# Editing an antibody against a peptidoglycan-binding domain

The starting design was an antibody Fv modelled across the helices and loops of its target, a peptidoglycan-binding domain-containing protein from Streptosporangiaceae.

Target sequence: MKAGAPRPGGGTSPATGGQVPAFPGRLLKYPPITRGDDVRRWQKQAKALGYQLNVDGAYGPASRAVCRKIQRAAGLGDDGIVGKLTWRATFAAKPK

Starting design: VH: EVKLQQSGAELVKPGASVKLSCTASGFTITDGFIHWVKQRPGQGLEWIGRIDPLDGDTKYDPKFQGKATITVDMYSNIAYLRLTSLTSEDTAVYYCGRSISSTGDILWGAGTTVTVSS VL: DIELTQSPSSVPVTLGESVSISCRSSTSALNSFGFILLYWFLQRPGQSPQLLIYYASDRASGVSDRFSGSGSGTDFTLRISRVEAGDFGVYYCLQDLNSYFTFGSGTKLEIK

Computed backbone of the complex, before any changes:
Amino acid sequence: MKAGAPRPGGGTSPATGGQVPAFPGRLLKYPPITRGDDVRRWQKQAKALGYQLNVDGAYGPASRAVCRKIQRAAGLGDDGIVGKLTWRATFAAKPK
Amino acid sequence: EVKLQQSGAELVKPGASVKLSCTASGFTITDGFIHWVKQRPGQGLEWIGRIDPLDGDTKYDPKFQGKATITVDMYSNIAYLRLTSLTSEDTAVYYCGRSISSTGDILWGAGTTVTVSS
Amino acid sequence: DIELTQSPSSVPVTLGESVSISCRSSTSALNSFGFILLYWFLQRPGQSPQLLIYYASDRASGVSDRFSGSGSGTDFTLRISRVEAGDFGVYYCLQDLNSYFTFGSGTKLEIK
Repeated sequence: MKAGAPRPGGGTSPATGGQVPAFPGRLLKYPPITRGDDVRRWQKQAKALGYQLNVDGAYGPASRAVCRKIQRAAGLGDDGIVGKLTWRATFAAKPK
Repeated sequence: EVKLQQSGAELVKPGASVKLSCTASGFTITDGFIHWVKQRPGQGLEWIGRIDPLDGDTKYDPKFQGKATITVDMYSNIAYLRLTSLTSEDTAVYYCGRSISSTGDILWGAGTTVTVSS
Repeated sequence: DIELTQSPSSVPVTLGESVSISCRSSTSALNSFGFILLYWFLQRPGQSPQLLIYYASDRASGVSDRFSGSGSGTDFTLRISRVEAGDFGVYYCLQDLNSYFTFGSGTKLEIK
């Protein structure tokens, strides 16, 4: 649960209007394809970060590949599984 | 029950090879990385390497390059560790483990004892 | 390369006492996102390792609050309060860096 200290920011405090959604309580993974609005929300955020990804609510091979990129950038093992730390990293991540 | 079931003890001669198995039960083996760890009698834990079961990508500790090969058959839900050119230094308990990095979850098997006897 | 040095290598302890075990990493376990990928395991004689602490300070499910982890960067501590008979064995720290595992040298907790 405690993943370590939050990443030091670029010097600007986050605005309160951009809330990080709560982790959905299930892993987003492939295979099999995980489907749902939580997947769509994750995909939307990954696309907003600049990754090439369709926001279709289906966690497939393309979603897994993007997850691994996010994980590597966050210093996590790049197993392509969105758990609590990967979710947090995805929604807390900002361009430098 | 979610667990990793490891194959039975092996008694082998020097110079031989052995292949150990690790079966995922209660989950699909593509759910995370599979690691192999060695522990010689009375000694500490040594990481051998890990595999991504989905695409077969592996990483090894340099001291096990050429000694150990990790493979997976994702359709049977089994990971393997092959050890070659066995010597007395290979006498150990070998554990498999499953990690999911973003949850902190690490699941270990009960271990397989390999005894290399001349 | 990463080395994890644990101290002491062994410590005799009387039931009911508290003890601290140290793990020092040659490379910071704190990643660029502020995550600390440092784990503690207990291995009882003849058993597989049991996860106690993940991410330096988070207790694994079902683990007593007598176990607590602390530290950051390169220096980490596992604290065990009110040692019980089931706590004896060898404690290992583990650092995960990009799915490469490094185990500490181990600390044996022995009955005094």

Residues are numbered sequentially along each chain, not by an antibody scheme. The heavy chain's CDR-H1 and CDR-H2 loops faced target Lys29 to Pro31, Arg64 and Arg68, while CDR-H3 followed the target from Gly77 into the helix beginning at Lys84. The light chain covered a mostly hydrophobic patch around target Ala74, Leu76, Leu85 and Ala89.

All structures here were computed, and each edit's effect was judged from the predicted interface, with nothing measured. Each variant was built on and compared with the best design so far, called the working design.

## 1. Valine in place of light Phe35

This CDR-L1 phenylalanine lay against target Leu76, Leu85, Arg88 and Ala89. The edit was predicted to be strongly affinity-reducing. Valine reached only Leu85, and heavy Thr30 lost touch with target Pro31. The short side chain probably could not span the patch the ring had covered.

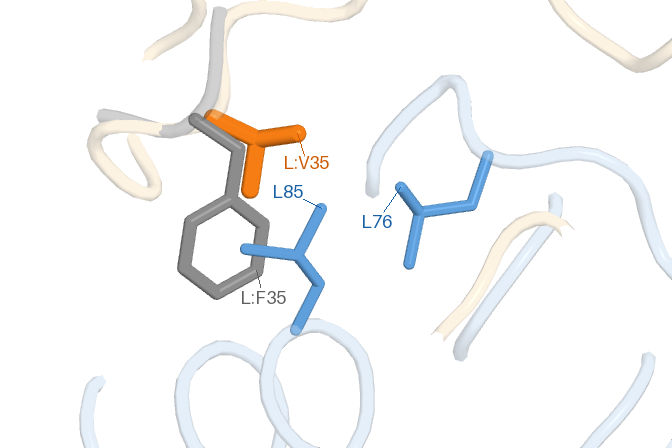
Valine in place of light Phe35 near target Leu76 and Leu85, with the old binder overlaid on the new pose (old side chain gray, new one orange, target residues blue). Dashes in these pictures mark polar contacts in a single prediction; the discussion ignores those that don't recur across predictions.

## 2. Valine in place of light Ser32, serine in place of light Ile36

In CDR-L1, Ser32 grazed target Ala73, and Ile36 had no lasting target contact. The variant's predicted engagement remained about steady, and neither edit was kept. The binder moved, and Val32 met target Ala74, forming a backbone-to-backbone hydrogen bond, while Ser36 stayed clear. Light Asn31 and Phe33 gave up Ala74 for other contacts, so gains and losses may have cancelled.

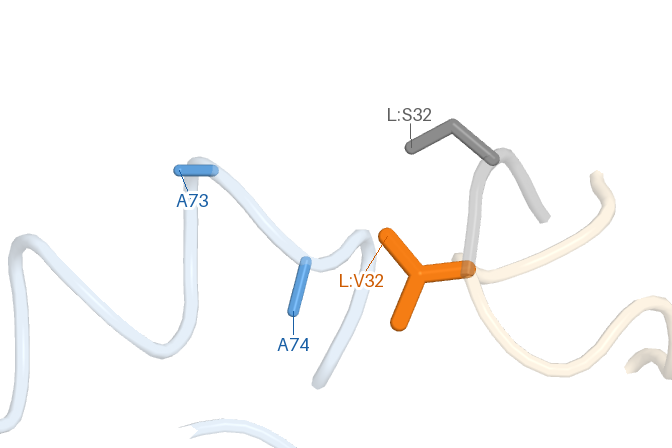
Valine in place of light Ser32, with target Ala73 and Ala74.

## 3. Threonine in place of light Phe33

This CDR-L1 ring rested on target Ala74, Ala89 and Ala93. In the prediction, the interaction kept roughly the strength of the working design, which stayed unchanged. The binder resettled with threonine only brushing Ala74. Losing so much contact at so little cost suggests that the ring had contributed little overall.

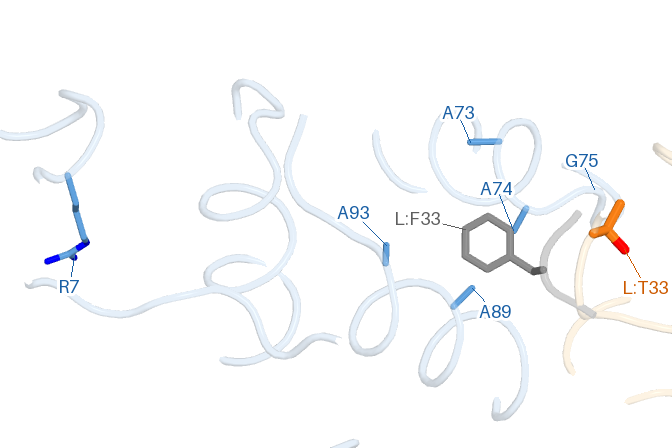
Threonine in place of light Phe33, with target Ala74, Ala89 and Ala93.

## 4. Glutamate in place of light Asp58

Asp58, in CDR-L2, made no consistent contact with the target. The edit was classed as about affinity-neutral in the prediction and was not adopted. Glutamate found no partner either, and a slightly longer side chain with the same charge presumably changed little.

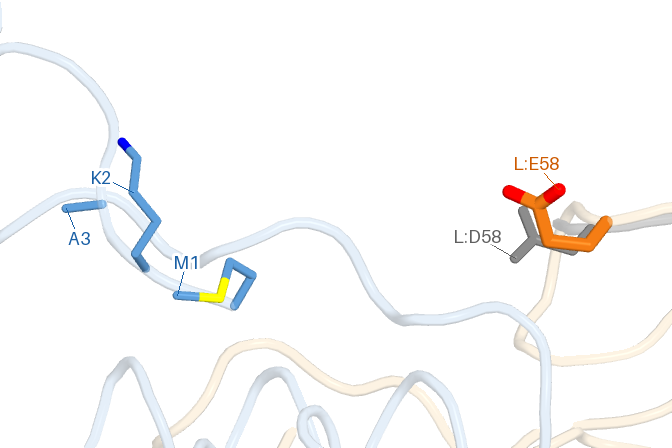
Glutamate in place of light Asp58, with target Met1, Lys2 and Ala3.

## 5. Methionine in place of light Phe33

The phenylalanine still sat over target Ala74, Ala89 and Ala93. The variant's predicted engagement intensified, and it became the working design. With some movement of the binder, methionine kept Ala74 and Ala89 and exchanged Ala93 for Ala92. A flexible hydrophobic chain may fit among these alanines better than a rigid ring, while reaching farther than threonine.

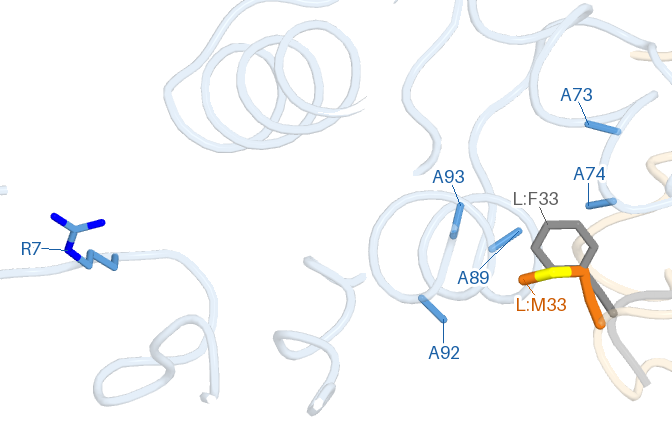
Methionine in place of light Phe33, with target Ala74, Ala89, Ala92 and Ala93.

## 6. Asparagine in place of heavy Asp31

This CDR-H1 aspartate lay alongside target Lys29 and formed a salt bridge with it. The modelled interaction lost strength against the working design, so aspartate stayed. Asparagine still touched the lysine but had no charge to pair with it, the likely cause. Salt bridges from heavy Arg50 to target Asp78 and from heavy Asp57 to target Arg68 also disappeared.

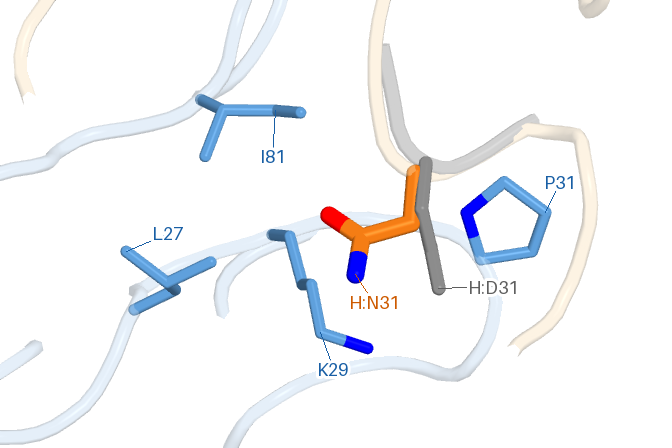
Asparagine in place of heavy Asp31, with target Lys29 and Pro31.

## 7. Valine in place of heavy Ser102

This CDR-H3 serine nestled against target Gly83, Leu85 and Thr86. It hydrogen-bonded to Thr86 and the backbone of Ile81 and Gly83, while its own backbone bonded to that of Lys84 and Leu85. The edit was predicted to be sharply affinity-reducing. No reliable bound arrangement emerged, so there were no new contacts to read. Valine cannot hydrogen-bond through its side chain and probably left the target's backbone groups without a partner.

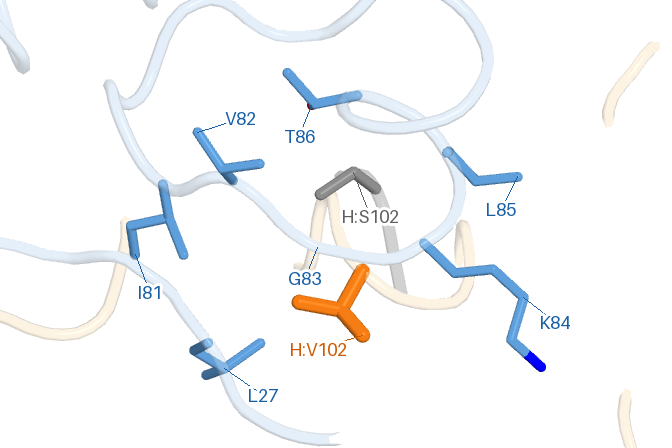
Valine in place of heavy Ser102, with target Ile81 through Thr86.

## 8. Glutamine in place of heavy Thr103, methionine in place of light Leu37

Heavy Thr103, in CDR-H3, skimmed target Leu27 and Gly83, while light Leu37, in CDR-L1, leaned on target Leu76. Predicted engagement grew stronger, and both edits joined the working design. Gln103 reached target Leu27 and Lys84, hydrogen-bonding to the lysine's backbone, and Met37 retained Leu76. Light Tyr54 also gained a hydrogen bond to Lys84. Glutamine's longer reach may have helped, but neither edit was tested alone.

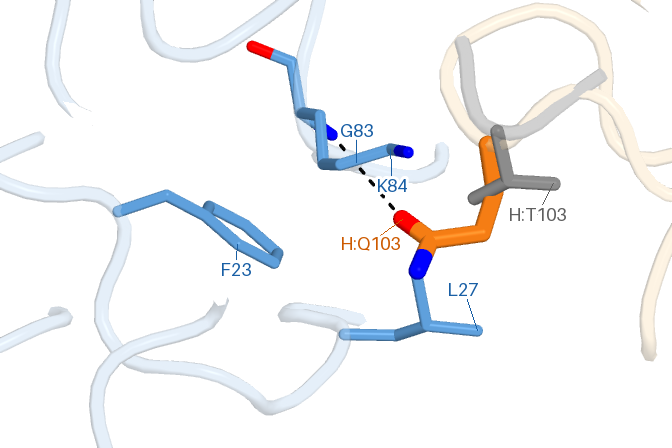
Glutamine in place of heavy Thr103, with target Leu27, Gly83 and Lys84.

## 9. Leucine in place of heavy Ile100

Ile100, in CDR-H3, pressed against target Ile81. The computed interaction was far weaker than the working design's. Leucine still touched Ile81, though heavy Thr30 parted from target Pro31 and heavy Gln103 no longer lay against target Lys84. These changes hardly explain so large a drop. Isoleucine's branch close to the backbone may help shape the loop.

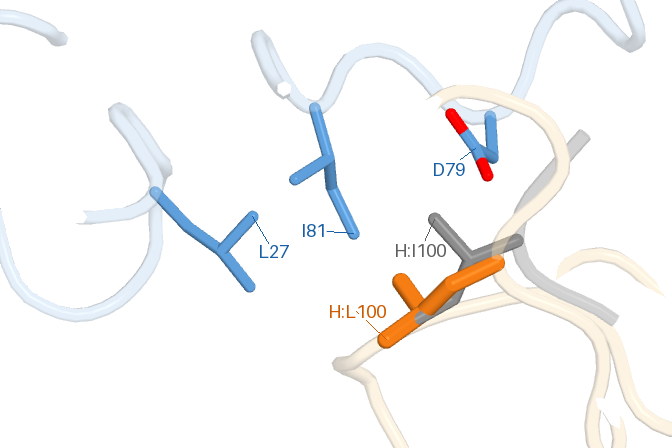
Leucine in place of heavy Ile100, with target Leu27, Asp79 and Ile81.

## 10. Aspartate in place of light Asn98

This CDR-L3 asparagine made glancing contact with target Gly75, Leu76 and Gly77. The prediction classed the edit as strongly affinity-reducing. Aspartate only brushed Gly75, a small change for such a loss. One possibility is that a negative charge, with no hydrogen to donate, sits poorly beside this loop's backbone carbonyls.

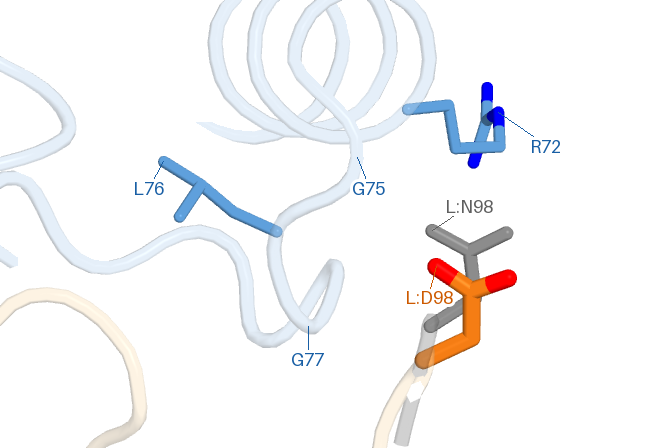
Aspartate in place of light Asn98, with target Gly75, Leu76 and Gly77.

## 11. Arginine in place of light Tyr55

The CDR-L2 tyrosine rested against target Leu85. The variant's predicted engagement faded sharply. The binder adopted a different pose, with arginine hydrogen-bonded to the backbone of target Ala74. A charged side chain was probably a poor substitute for a ring beside leucine, particularly with target Lys84 and Arg88 close by.

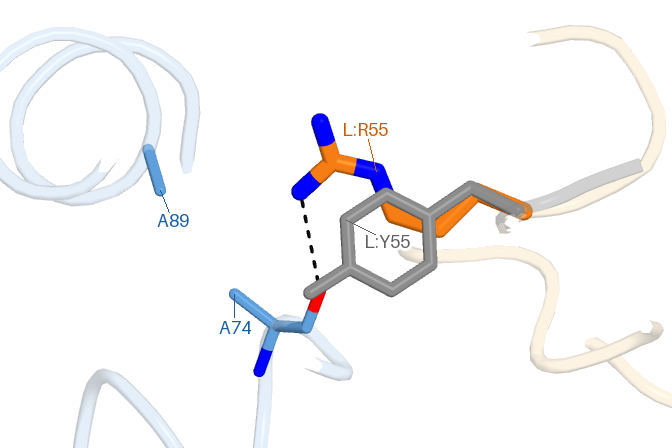
Arginine in place of light Tyr55, with target Ala74 and Ala89 and the old binder overlaid on the new pose.

## 12. Tyrosine in place of heavy Asp31

The aspartate again started out salt-bridged to target Lys29. The modelled interaction lost a great deal of strength. Tyrosine lay against the lysine without pairing with its charge, and heavy Gln103 slipped off target Lys84. Together with the asparagine result, this suggested that the negative charge mattered, with tyrosine's bulk perhaps adding a further cost.

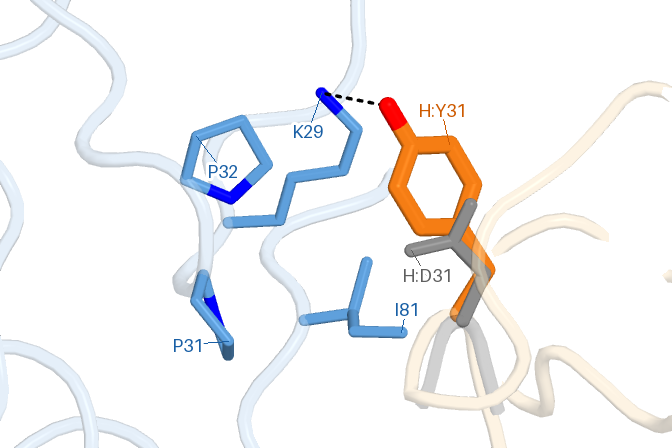
Tyrosine in place of heavy Asp31, with target Lys29, Pro31 and Pro32.

## 13. Leucine in place of light Phe35

The ring spanned target Leu76, Leu85, Arg88 and Ala89. The edit came out as strongly affinity-reducing in the prediction. Leucine only grazed Leu85 and Arg88. New contacts from heavy Gln103 to target Gly83 and from light Met37 to Leu85 did not compensate. Hydrophobicity alone was apparently not enough here.

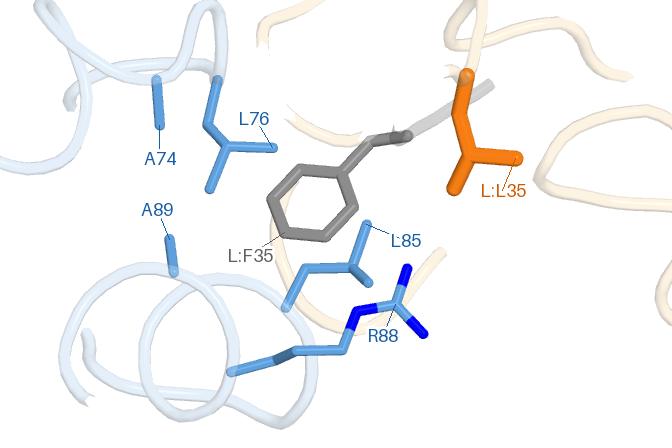
Leucine in place of light Phe35, with target Leu76, Leu85, Arg88 and Ala89.

## 14. Glutamine in place of both heavy Leu54 and heavy Ser102

Leu54, in CDR-H2, sat against target Tyr30, Pro31 and Arg64, while Ser102 made its hydrogen bonds between target Ile81 and Thr86. Predicted engagement fell steeply, and both edits were dropped. In a displaced pose, Gln54 traded leucine's contacts for a hydrogen bond to target Arg68. Gln102 bonded to target Ile81, Gly83 and Thr86 but lost the backbone bonds to Lys84 and Leu85. Heavy Thr30, Asp31 and Gln103 also lost contacts. Either edit, or both, could have been responsible.

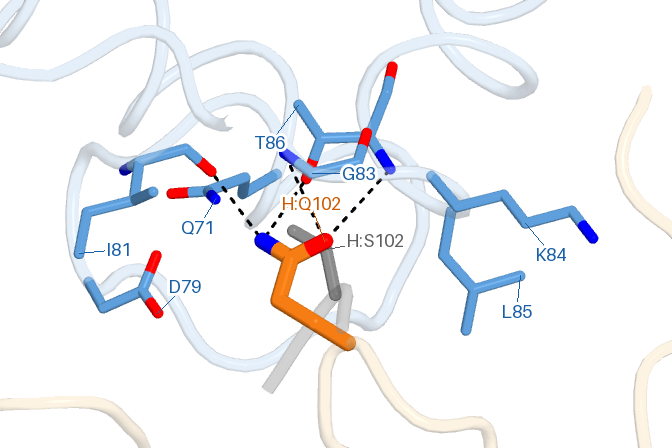
Glutamine in place of heavy Ser102, with target Ile81, Gly83, Lys84, Leu85 and Thr86.

## 15. Aspartate in place of heavy Ser102

The serine sat at the start of the target helix, hydrogen-bonding to Ile81 and to Gly83 through Thr86. The predicted interaction gained strength, and aspartate entered the working design. It stayed against Gly83, Leu85 and Thr86, bonding to the Thr86 side chain and the backbone of Gly83 and Thr86. Light Asn98 and Ser99 gained bonds to the backbone of target Leu76 and Asp78, respectively, although heavy Gln103 let go of target Lys84. A helix's first turn exposes backbone NH groups and carries a partial positive charge, which probably suited a short, acidic side chain.

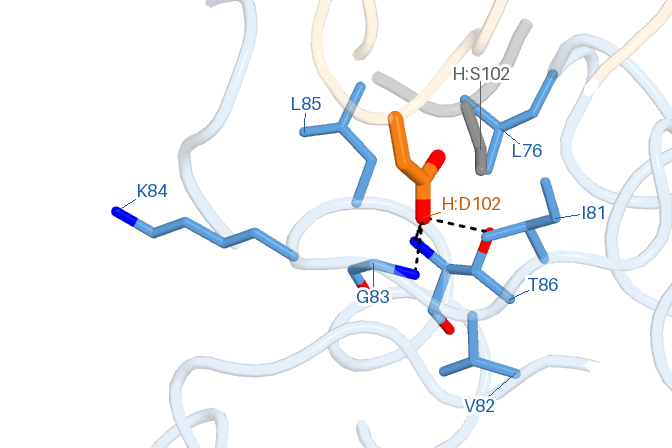
Aspartate in place of heavy Ser102, with target Gly83, Lys84, Leu85 and Thr86.

## 16. Glutamine in place of heavy Leu54

Leucine still touched target Tyr30, Pro31 and Arg64. On its own, this edit was predicted to be affinity-reducing, and it was not kept. Glutamine retained only Arg64, probably because a polar amide suits the tyrosine and proline rings less well. The edit may therefore explain part of the loss in variant 14.

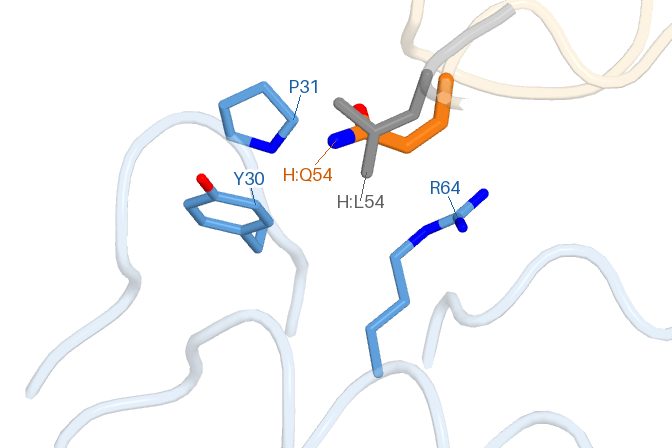
Glutamine in place of heavy Leu54, with target Tyr30, Pro31 and Arg64.

## 17. Leucine in place of heavy Asp102

The aspartate hydrogen-bonded to target Gly83 and Thr86 and lay against Leu85. The variant's predicted engagement dropped drastically. As with valine, the binder could not be placed with confidence. Both results suggest that this site needs a hydrogen-bonding side chain, despite the hydrophobic residues around it.

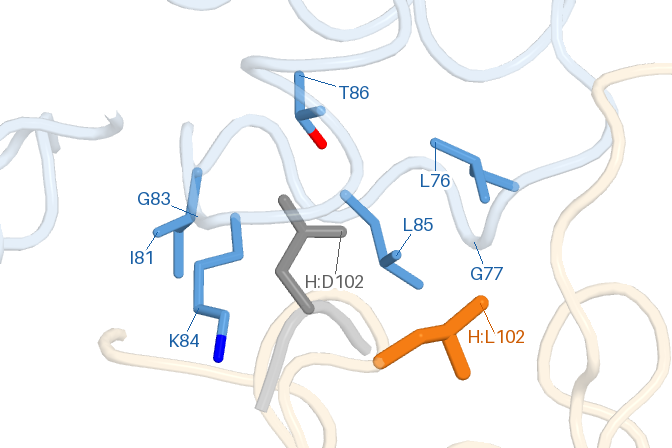
Leucine in place of heavy Asp102, with target Gly83, Lys84, Leu85 and Thr86.

## 18. Isoleucine in place of light Phe35

The phenylalanine now covered target Leu76, Leu85 and Ala89. The modelled interaction fell far below the working design's strength. The binder moved, and isoleucine held only Leu85. Light Met33 lost target Ala92, light Met37 lost target Leu76, and heavy Gln103 lost target Leu27. Like valine and leucine, isoleucine probably lacked the ring's breadth.

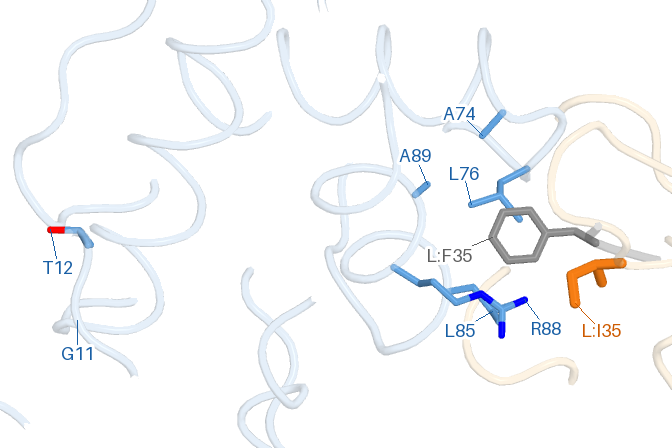
Isoleucine in place of light Phe35, with target Leu76, Leu85 and Ala89.

## The resulting design

Variant 15 was the best overall, carrying light Met33 and Met37 and heavy Asp102 and Gln103. Its interface was modelled with confidence, and its predicted binding was far better than the starting design's.

Final design: VH: EVKLQQSGAELVKPGASVKLSCTASGFTITDGFIHWVKQRPGQGLEWIGRIDPLDGDTKYDPKFQGKATITVDMYSNIAYLRLTSLTSEDTAVYYCGRSISDQGDILWGAGTTVTVSS VL: DIELTQSPSSVPVTLGESVSISCRSSTSALNSMGFIMLYWFLQRPGQSPQLLIYYASDRASGVSDRFSGSGSGTDFTLRISRVEAGDFGVYYCLQDLNSYFTFGSGTKLEIK

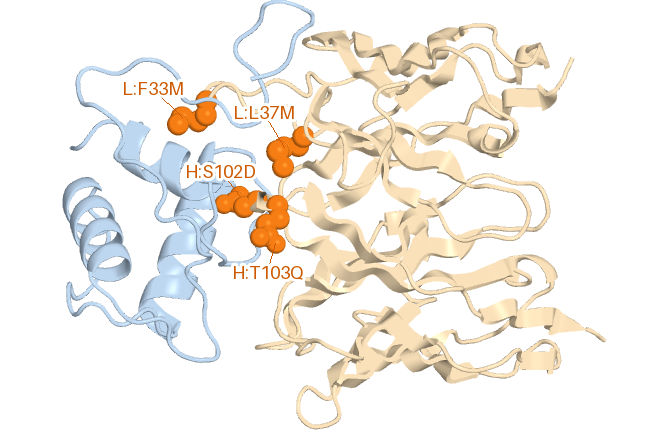
The whole final complex, with the target pale blue, the binder pale orange and side chains that differ from the start shown as orange spheres.

## What this target wants

The predictions favored a short, polar side chain at heavy 102, facing target Gly83 to Thr86. Aspartate did best, serine served, and hydrophobic replacements left no dependable pose. Nearby, heavy 100 preferred isoleucine to leucine against target Ile81.

Over the hydrophobic patch, they favored phenylalanine at light 35 to bridge target Leu76, Leu85 and Ala89, tyrosine at light 55 against Leu85, and flexible methionine at light 33 among the alanines. Heavy Gln103 and light Met37 were supported only as a pair.

Elsewhere, they favored aspartate at heavy 31 opposite target Lys29, leucine at heavy 54 against target Tyr30 and Pro31, and neutral asparagine at light 98, which ended up bonded to the backbone of target Arg72 and Leu76. Heavy Asp52 and Asp57 formed salt bridges with target Arg68, and Asp52 also with Arg64, though neither was edited.

The changes to avoid, on these predictions, were smaller aliphatic side chains at light 35, hydrophobic ones at heavy 102, a polar one at heavy 54, loss of the charge at heavy 31, arginine at light 55 and aspartate at light 98.